User: The target is an MmcQ/YjbR family DNA-binding protein from Stomatobaculum longum, and the binder is a nanobody.

Target sequence: MTRQELFVLAQQKYGTAPEYPWQDDNAVLRRKDNEKWYAVVLKVAASKLGLTETGEIELLNVKCDPVLLASLRTQAGYFPAYHMNKEKWLSVCLGAPALDAAIADLLALSYELTGPKKRG

Starting nanobody: QVKLQESGGGLVQPGGSLRLSCASSVPISIFFSLGWYRQAPGKQRELVAGINFNGKTNYADSVKGRFTISRDDAKNTVFLQMNSLTTEDTAVYYCNAIRLGDESEIHYWGQGTQVTVSS

Here is the predicted structure of the unmutated complex.
């Protein structure tokens, strides 16, 4: 899933467009109702992730429950959240089609977890 | 506790140069972005220059080509080199650092340093 495909999905599902609050290519997806971030898209030098390849990698940061993120963050294509709380957020690589279904599910979970408090 | 301390401000003639420093009480590698803002009397605080975790820089149009932001992670310090200063650059300059919080930015500010460009 590319950055562009992710933004199309977010517009279709949640009616939100990317925002660029730092005057660079790093983007946020924000809930309309409470203005909380449910996704952050970062361009990161591969070397910052401990990788030997050159250039930049796009990461999607999403909010995730503790059990799921602990399970995923050691798997291929996942990282402890880059520049966000590693106990609440997870990084997943964009650009690999094999992760498309997982990314859609993780985006939906993050949207739910950042939503208004539900009555118990 | 994050503390940011600016230094290097002062009085300078038009066309002159100054170098501002911002010392951090914590490693600056923890910050998503670092930058310099300025506020002239009667005006809103405005972004002057920023540098992100990847080292990518951005500048206000009014300072492009004259100002250079840089960082030295070993010294926990951010710098602003200001060249070809004009009276329009007179302001209090603030160091700013950003961490990403759970759902929004967390900003840290220095107390400011005065830069006065006097004709």
């Amino acid at each position: 899933m590319t950055r562009q495909e992710l933004f199309v999905l977010a517009q279709q599902k949640y009616g939100t467009a990317p925002e660029y609050p730092w005057q660079d290519d790093n983007a946020v997806l924000r809930r309309k109702d409470n203005e909380k971030w449910y996704a952050v898209v970062l361009k990161v030098a591969a070397s910052k992730l401990g990788l030997t390849e050159t250039g930049e990698i796009e990461l999607l940061n999403v909010k995730c429950d503790p059990v799921l993120l602990a399970s995923l963050r050691t798997q291929a294509g996942y990282f402890p959240a880059y520049h966000m709380n590693k106990e609440k957020w997870l990084s997943v690589c964009l650009g690999a089609p094999a992760l498309d279904a997982a990314i859609a599910d993780l985006l939906a979970l993050s949207y739910e977890l950042t939503g208004p408090k539900k009555r118990g | 506790q994050v503390k940011l301390q600016e230094s290097g401000g002062g009085l300078v003639q038009p066309g002159g140069s100054l170098r501002l420093s911002c010392a951090s009480s914590v490693p600056i590698s923890i910050f998503f972005s670092l930058g310099w803002y300025r506020q002239a009397p009667g005006k809103q605080r405005e972004l002057v220059a920023g540098i992100n975790f990847n080292g990518k820089t951005n500048y206000a149009d009014s300072v492009k080509g004259r100002f250079t932001i840089s960082r030295d992670d070993a010294k926990n310090t951010v710098f602003l080199q200001m060249n070809s200063l004009t009276t329009e650059d007179t302001a209090v300059y603030y160091c700013n650092a950003i961490r990403l919080g759970d759902e929004s930015e967390i900003h840290y500010w220095g107390q400011g340093t005065q830069v006065t460009v006097s004709s």

Where is the site?

Model: It spans target strands bearing Leu42 and Val44 and loops bearing Trp22, Trp37 and His83. All structures and outcomes here are computed, not measured. Numbering is sequential along each chain, rather than by an antibody scheme. Each step changes the reference, the best nanobody so far.

User: What do p.Ile30Val and p.Ser104Thr do?

Model: They are predicted to be neutral, so the start remains the reference. Old and new side chains only graze the target, at His83 from CDR1 position 30 and Trp37 from CDR3 position 104. The binder's Glu103 loses a backbone hydrogen bond without evident cost.

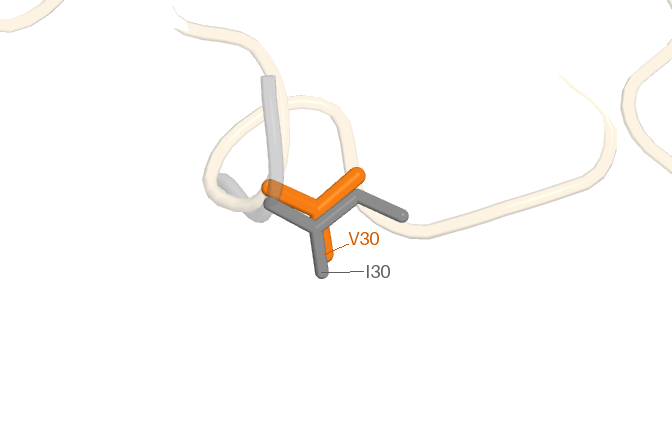
Close-up of p.Ile30Val, with the old side chain gray and the new orange; target residues, blue elsewhere, are too distant to draw. Each close-up shows one of several predicted models, with close polar atoms joined by dashes; the discussion ignores those that don't recur across predictions.

User: And p.Asn58Phe with p.Glu103Phe?

Model: Predicted binding is stronger, making this the reference. In CDR2, Phe58 packs against target Gln23, which asparagine only brushed. In CDR3, Phe103 gives up salt bridges to target Lys36 and Lys63 but rests against Lys36 and Thr114. Added packing may outweigh the lost charge pairs, though neither change is isolated.

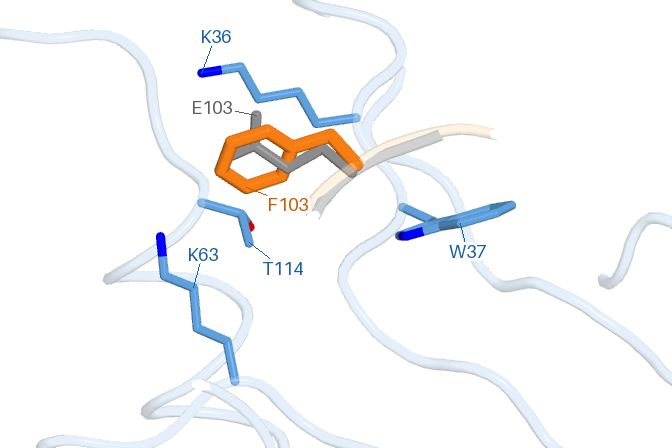
Close-up of p.Glu103Phe with target Lys36, Trp37, Lys63 and Thr114.

User: What about p.Phe53Leu?

Model: It is predicted to weaken binding and is dropped. This CDR2 ring covers target Asn26, Lys43, Val44, Tyr82 and His83. Leucine keeps the last two and adds Leu42, but seems too small to span the patch.

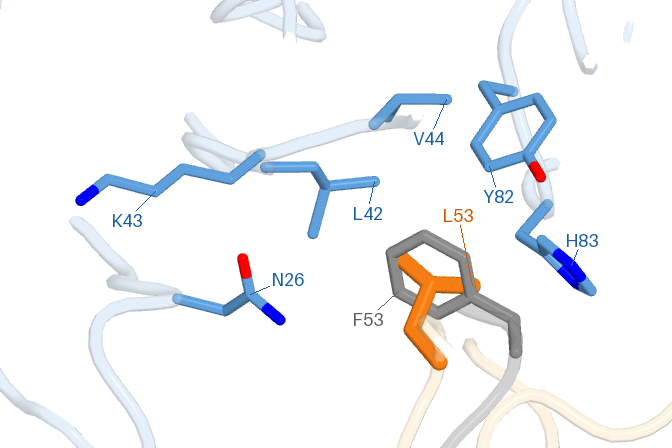
Close-up of p.Phe53Leu with target Asn26, Leu42, Lys43, Val44, Tyr82 and His83.

User: How do p.Asn54Asp and p.Lys56Tyr fare?

Model: The pair is predicted to be deleterious, so the reference stands. In CDR2, Asn54 hydrogen-bonds to the target's Glu56 and Ala45 backbone; aspartate instead puts negative charge near target Asp24 and Glu56, probably causing repulsion. Binder Tyr56 contacts target Gln23 and Asp24 but forfeits lysine's salt bridge to Asp25.

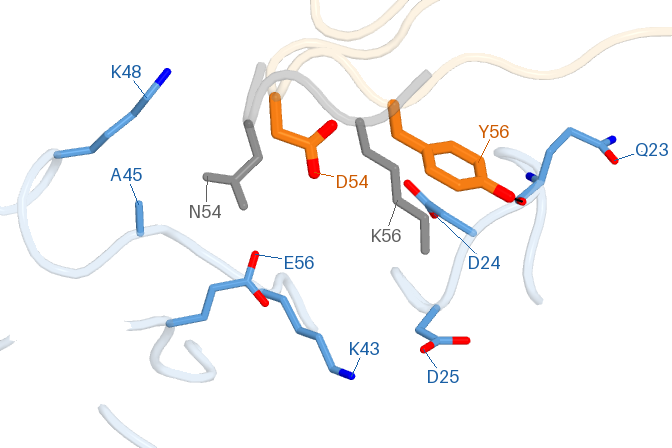
Close-up of p.Asn54Asp and p.Lys56Tyr with target residues including Asp24, Asp25 and Glu56.

User: What happens with p.Phe32Val and p.Asn54Tyr?

Model: This variant is far less likely to bind, by the model, and is discarded. No reliable pose emerges, so any explanation is tentative. Valine may underfill the space where CDR1's Phe32 meets target Trp22, Asn26, Leu42 and His83, while tyrosine may crowd Asn54's polar niche.

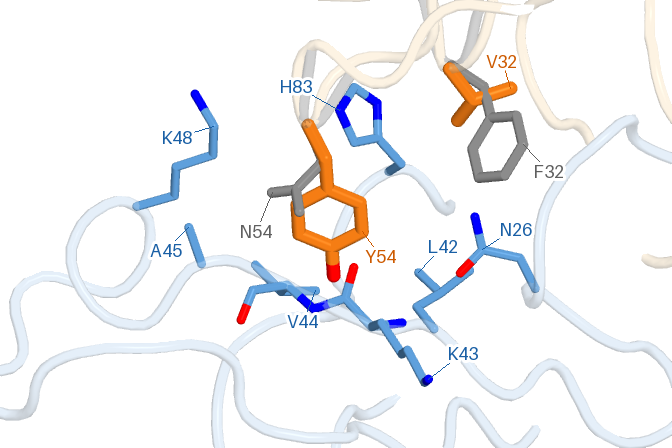
Close-up of p.Asn54Tyr and p.Phe32Val, overlaid on the earlier pose, with target residues including Leu42, Val44 and His83.

User: And p.Asp102Ile with p.Glu105Asp?

Model: These CDR3 changes are predicted to impair binding severely and are not kept. Asp102's salt bridge to target Lys88 disappears, as does Glu105's hold on target Trp22 and Trp37. The nanobody docks differently, with Ile102 against target Leu68, Leu72 and Leu106, suggesting that the old contacts help set its orientation.

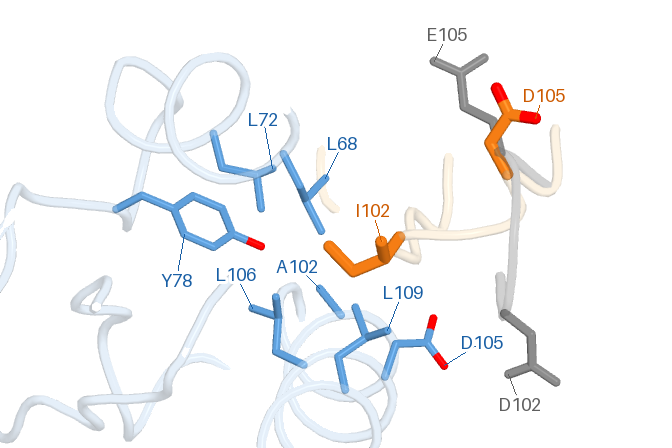
Close-up of p.Asp102Ile and p.Glu105Asp, with the old binder overlaid on the new pose, near target Leu68, Leu72 and Leu106.

User: What of p.Ile30Leu with p.Phe32Val?

Model: Predicted binding is much weaker, and the reference stays. Leu30 skims target His83 just as isoleucine does. Val32 retains target Trp22 and His83 but loses Asn26 and Leu42, making the missing ring the likelier cause.

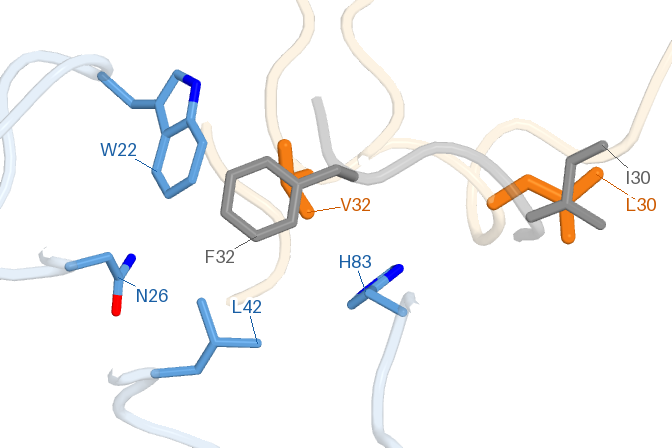
Close-up of p.Phe32Val and p.Ile30Leu with target Trp22, Asn26, Leu42 and His83.

User: How about p.Phe32Leu and p.Phe58Trp?

Model: Together they are predicted to weaken binding, so neither is retained. Leu32 keeps only target Trp22, while Trp58 lies against target Gln23 as before. Lost packing at position 32 is again a plausible reason.

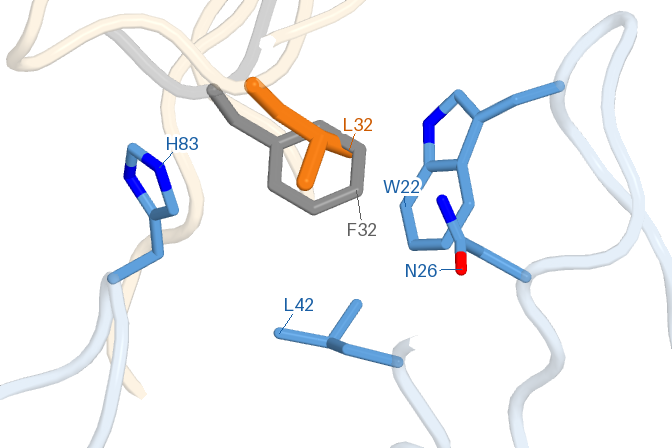
Close-up of p.Phe32Leu with target Trp22, Asn26, Leu42 and His83.

User: What does p.Ile30Phe do?

Model: Predicted binding is about the same, leaving the reference in place. Even this larger side chain scarcely reaches target His83, consistent with a peripheral position.

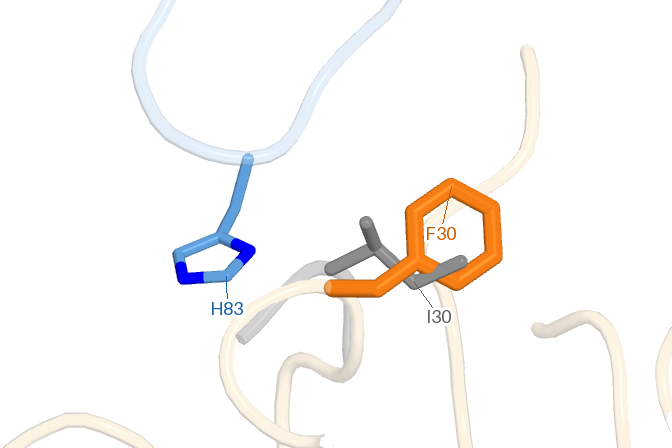
Close-up of p.Ile30Phe with target His83.

User: And p.Phe53Tyr with p.Leu100Ile?

Model: The model makes this variant less likely to bind, and it is dropped. Tyr53 adds hydrogen bonds to the target's Asn26 and Lys43 backbone, while CDR3's Ile100 keeps leucine's partners, target Trp22, Trp37 and Met84. Binder Lys56 loses its salt bridge, but the contacts offer no clear explanation.

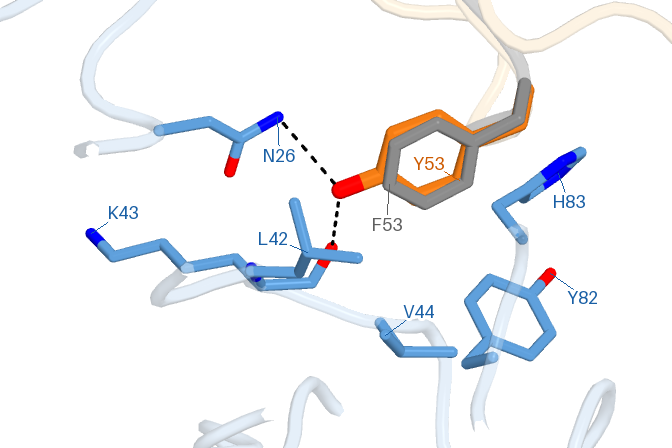
Close-up of p.Phe53Tyr with target residues including Asn26, Lys43 and Tyr82.

User: What follows from p.Phe58Met and p.Ser104Thr?

Model: They are predicted to be strongly deleterious and are set aside. Met58 still meets target Gln23 and Thr104 still grazes target Trp37, though binder Lys56 loses its salt bridge. That hardly explains the size of the effect. Since Thr104 was tolerated earlier, suspicion falls on losing the ring at 58.

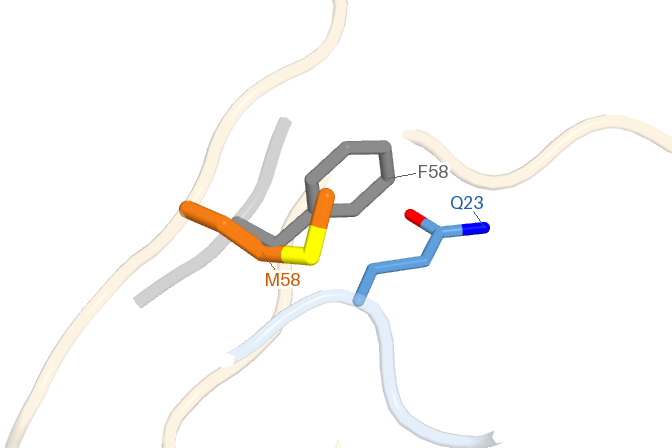
Close-up of p.Phe58Met with target Gln23.

User: What about p.Asn54Leu with p.Leu100Asp?

Model: Predicted binding is far weaker, with no dependable pose, so the reference holds. Leucine cannot make Asn54's side-chain hydrogen bonds, and Asp100 would put a charge among target Trp22, Trp37 and Met84. Either could be responsible.

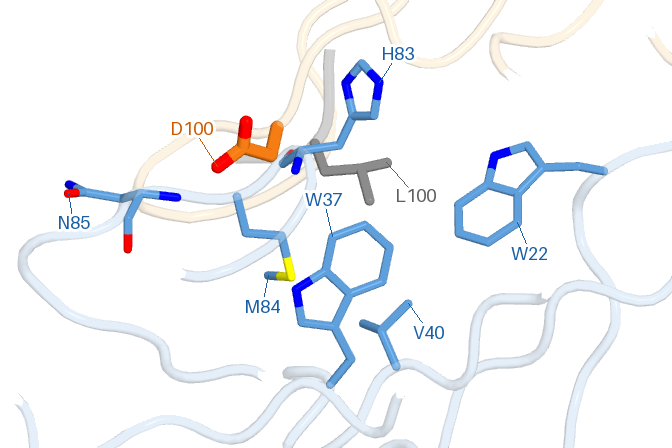
Close-up of p.Leu100Asp, overlaid on the earlier pose, with target residues including Trp22, Trp37 and Met84.

User: How does p.Ser33Arg fare?

Model: It is predicted to improve binding and becomes the reference. Serine at this CDR1 position has no stable target contact, whereas the longer arginine hydrogen-bonds to target Gln23. This change stands alone, and its extra reach probably explains the gain.

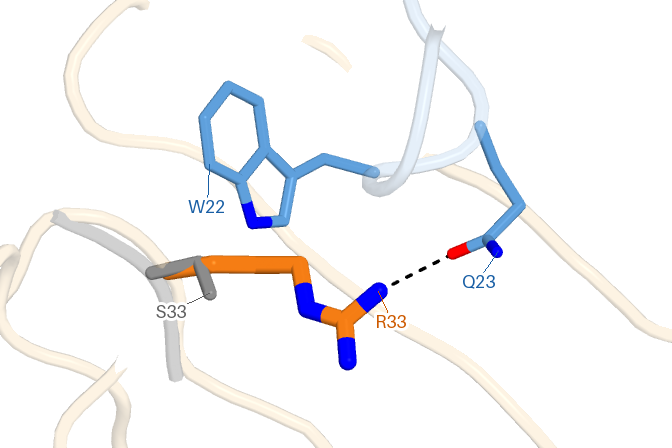
Close-up of p.Ser33Arg with target Trp22 and Gln23.

User: And p.Phe32Tyr with p.Ser104Gly?

Model: They are predicted to impair binding, so both are dropped. Tyr32 hydrogen-bonds to target Asp24 and Asn26 but leaves Leu42 and His83, and binder Phe53 loses some packing too. Gly104 remains marginal to target Trp37. The new polar contacts may not repay the lost packing.

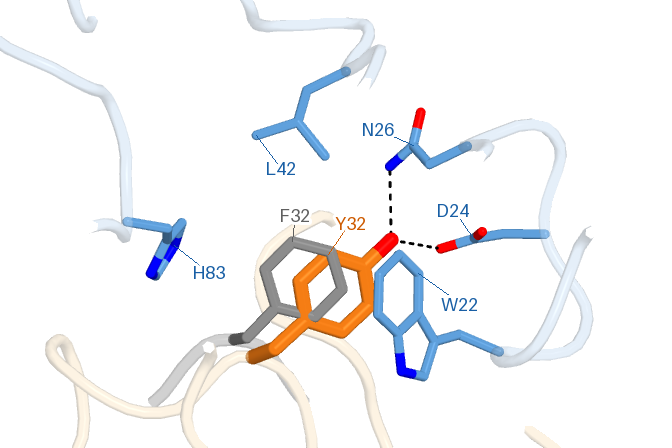
Close-up of p.Phe32Tyr with target Trp22, Asp24, Asn26, Leu42 and His83.

User: What does p.Glu105Asn do?

Model: Predicted binding is weaker, and glutamate stays. Asparagine preserves the hydrogen bond to target Trp22 and the packing on Trp22 and Trp37, so local contacts don't explain it. Lost charge or length may matter, as may binder Lys56's broken salt bridge to target Asp25.

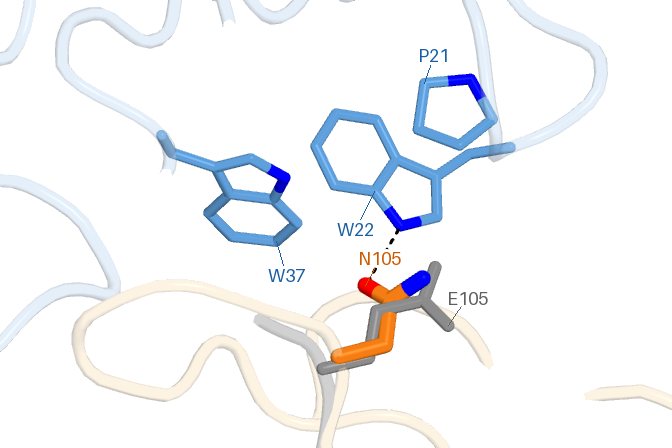
Close-up of p.Glu105Asn with target Pro21, Trp22 and Trp37.

User: How about p.Phe32Tyr with p.Leu100Phe?

Model: This combination is predicted to be deleterious and is not carried forward. Phe100 extends leucine's contacts to target Val40, Leu42 and His83, but Tyr32 again trades packing for hydrogen bonds, and binder Phe53 and Glu105 lose some packing. The effect of Phe100 alone is unresolved.

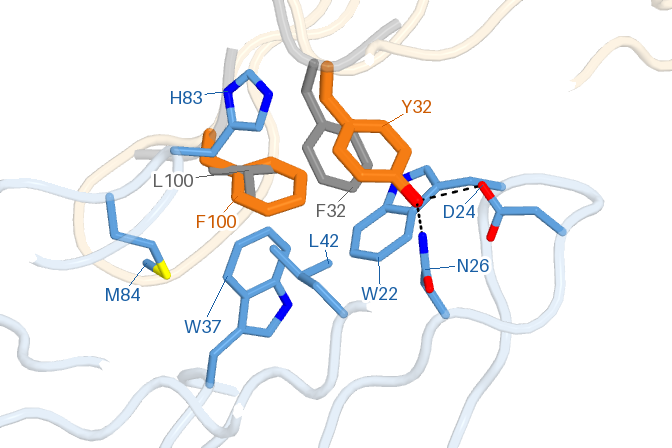
Close-up of p.Leu100Phe and p.Phe32Tyr with target residues including Trp22, Trp37, Leu42 and His83.

User: And p.Gly55Asp with p.Phe103Asp?

Model: The pair is predicted to strengthen binding, giving a new reference. In CDR2, Asp55 forms a salt bridge with target Lys48, where glycine had no lasting contact. Asp103 still packs against target Lys36 and adds a backbone hydrogen bond to Trp37. Acids plausibly suit these lysine-bearing edges, but the credit cannot be divided.

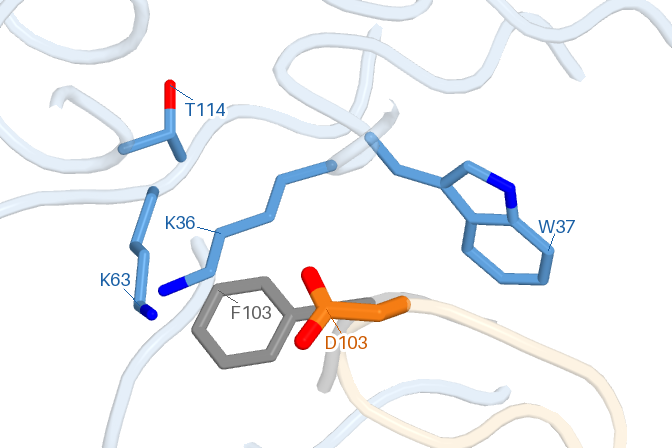
Close-up of p.Phe103Asp with target Lys36, Trp37, Lys63 and Thr114.

User: What about p.Ile30Gln?

Model: It is predicted to be neutral, so isoleucine stays. Glutamine also only brushes target His83, suggesting that polarity matters little here.

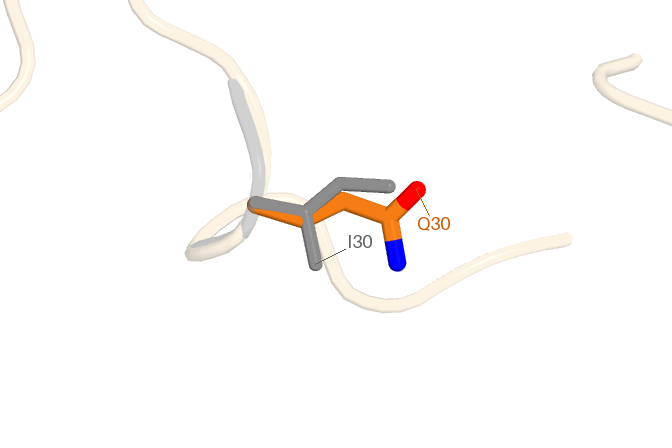
Close-up of p.Ile30Gln, with no target residue near enough to draw.

User: Which design is best overall?

Model: The best carries p.Ser33Arg, p.Gly55Asp, p.Asn58Phe and p.Glu103Asp relative to the start. Its predicted binding is much stronger, and its interface is modelled with confidence.

Final nanobody: QVKLQESGGGLVQPGGSLRLSCASSVPISIFFRLGWYRQAPGKQRELVAGINFNDKTFYADSVKGRFTISRDDAKNTVFLQMNSLTTEDTAVYYCNAIRLGDDSEIHYWGQGTQVTVSS

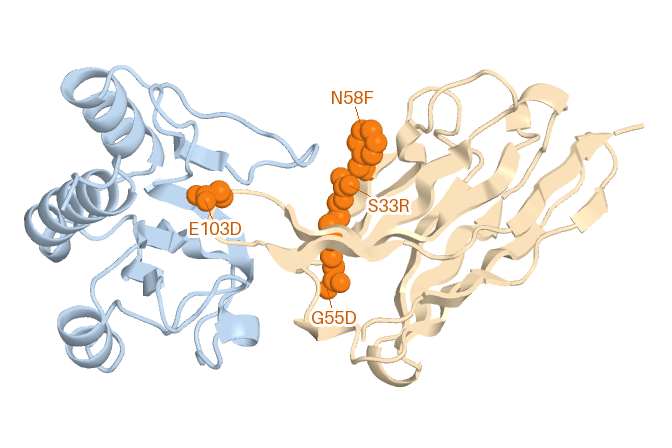
The whole final complex, with the target pale blue, the binder pale orange and side chains differing from the start as orange spheres.

User: What does this target want from a binder?

Model: The predictions favor a hydrophobic center: binder Phe32 and Phe53 over the target's Asn26, Leu42 and His83, and binder Leu100 against target Trp22, Trp37 and Met84. At target Gln23, they favor Arg33's long hydrogen-bond donor and Phe58's ring.

Around that center, they favor matched polar groups on the binder: neutral Asn54 by target Glu56, Lys56 near target acids, Asp55 at target Lys48, Asp102 at target Lys88, Asp103 beside target Lys36 and Glu105 at target Trp22. Binder position 30 appears permissive.

They disfavor shrinking or hydroxylating the central rings, acid or bulk at binder position 54, charge at 100, and replacing the acids at 102 and 105, although much of this evidence comes from paired changes.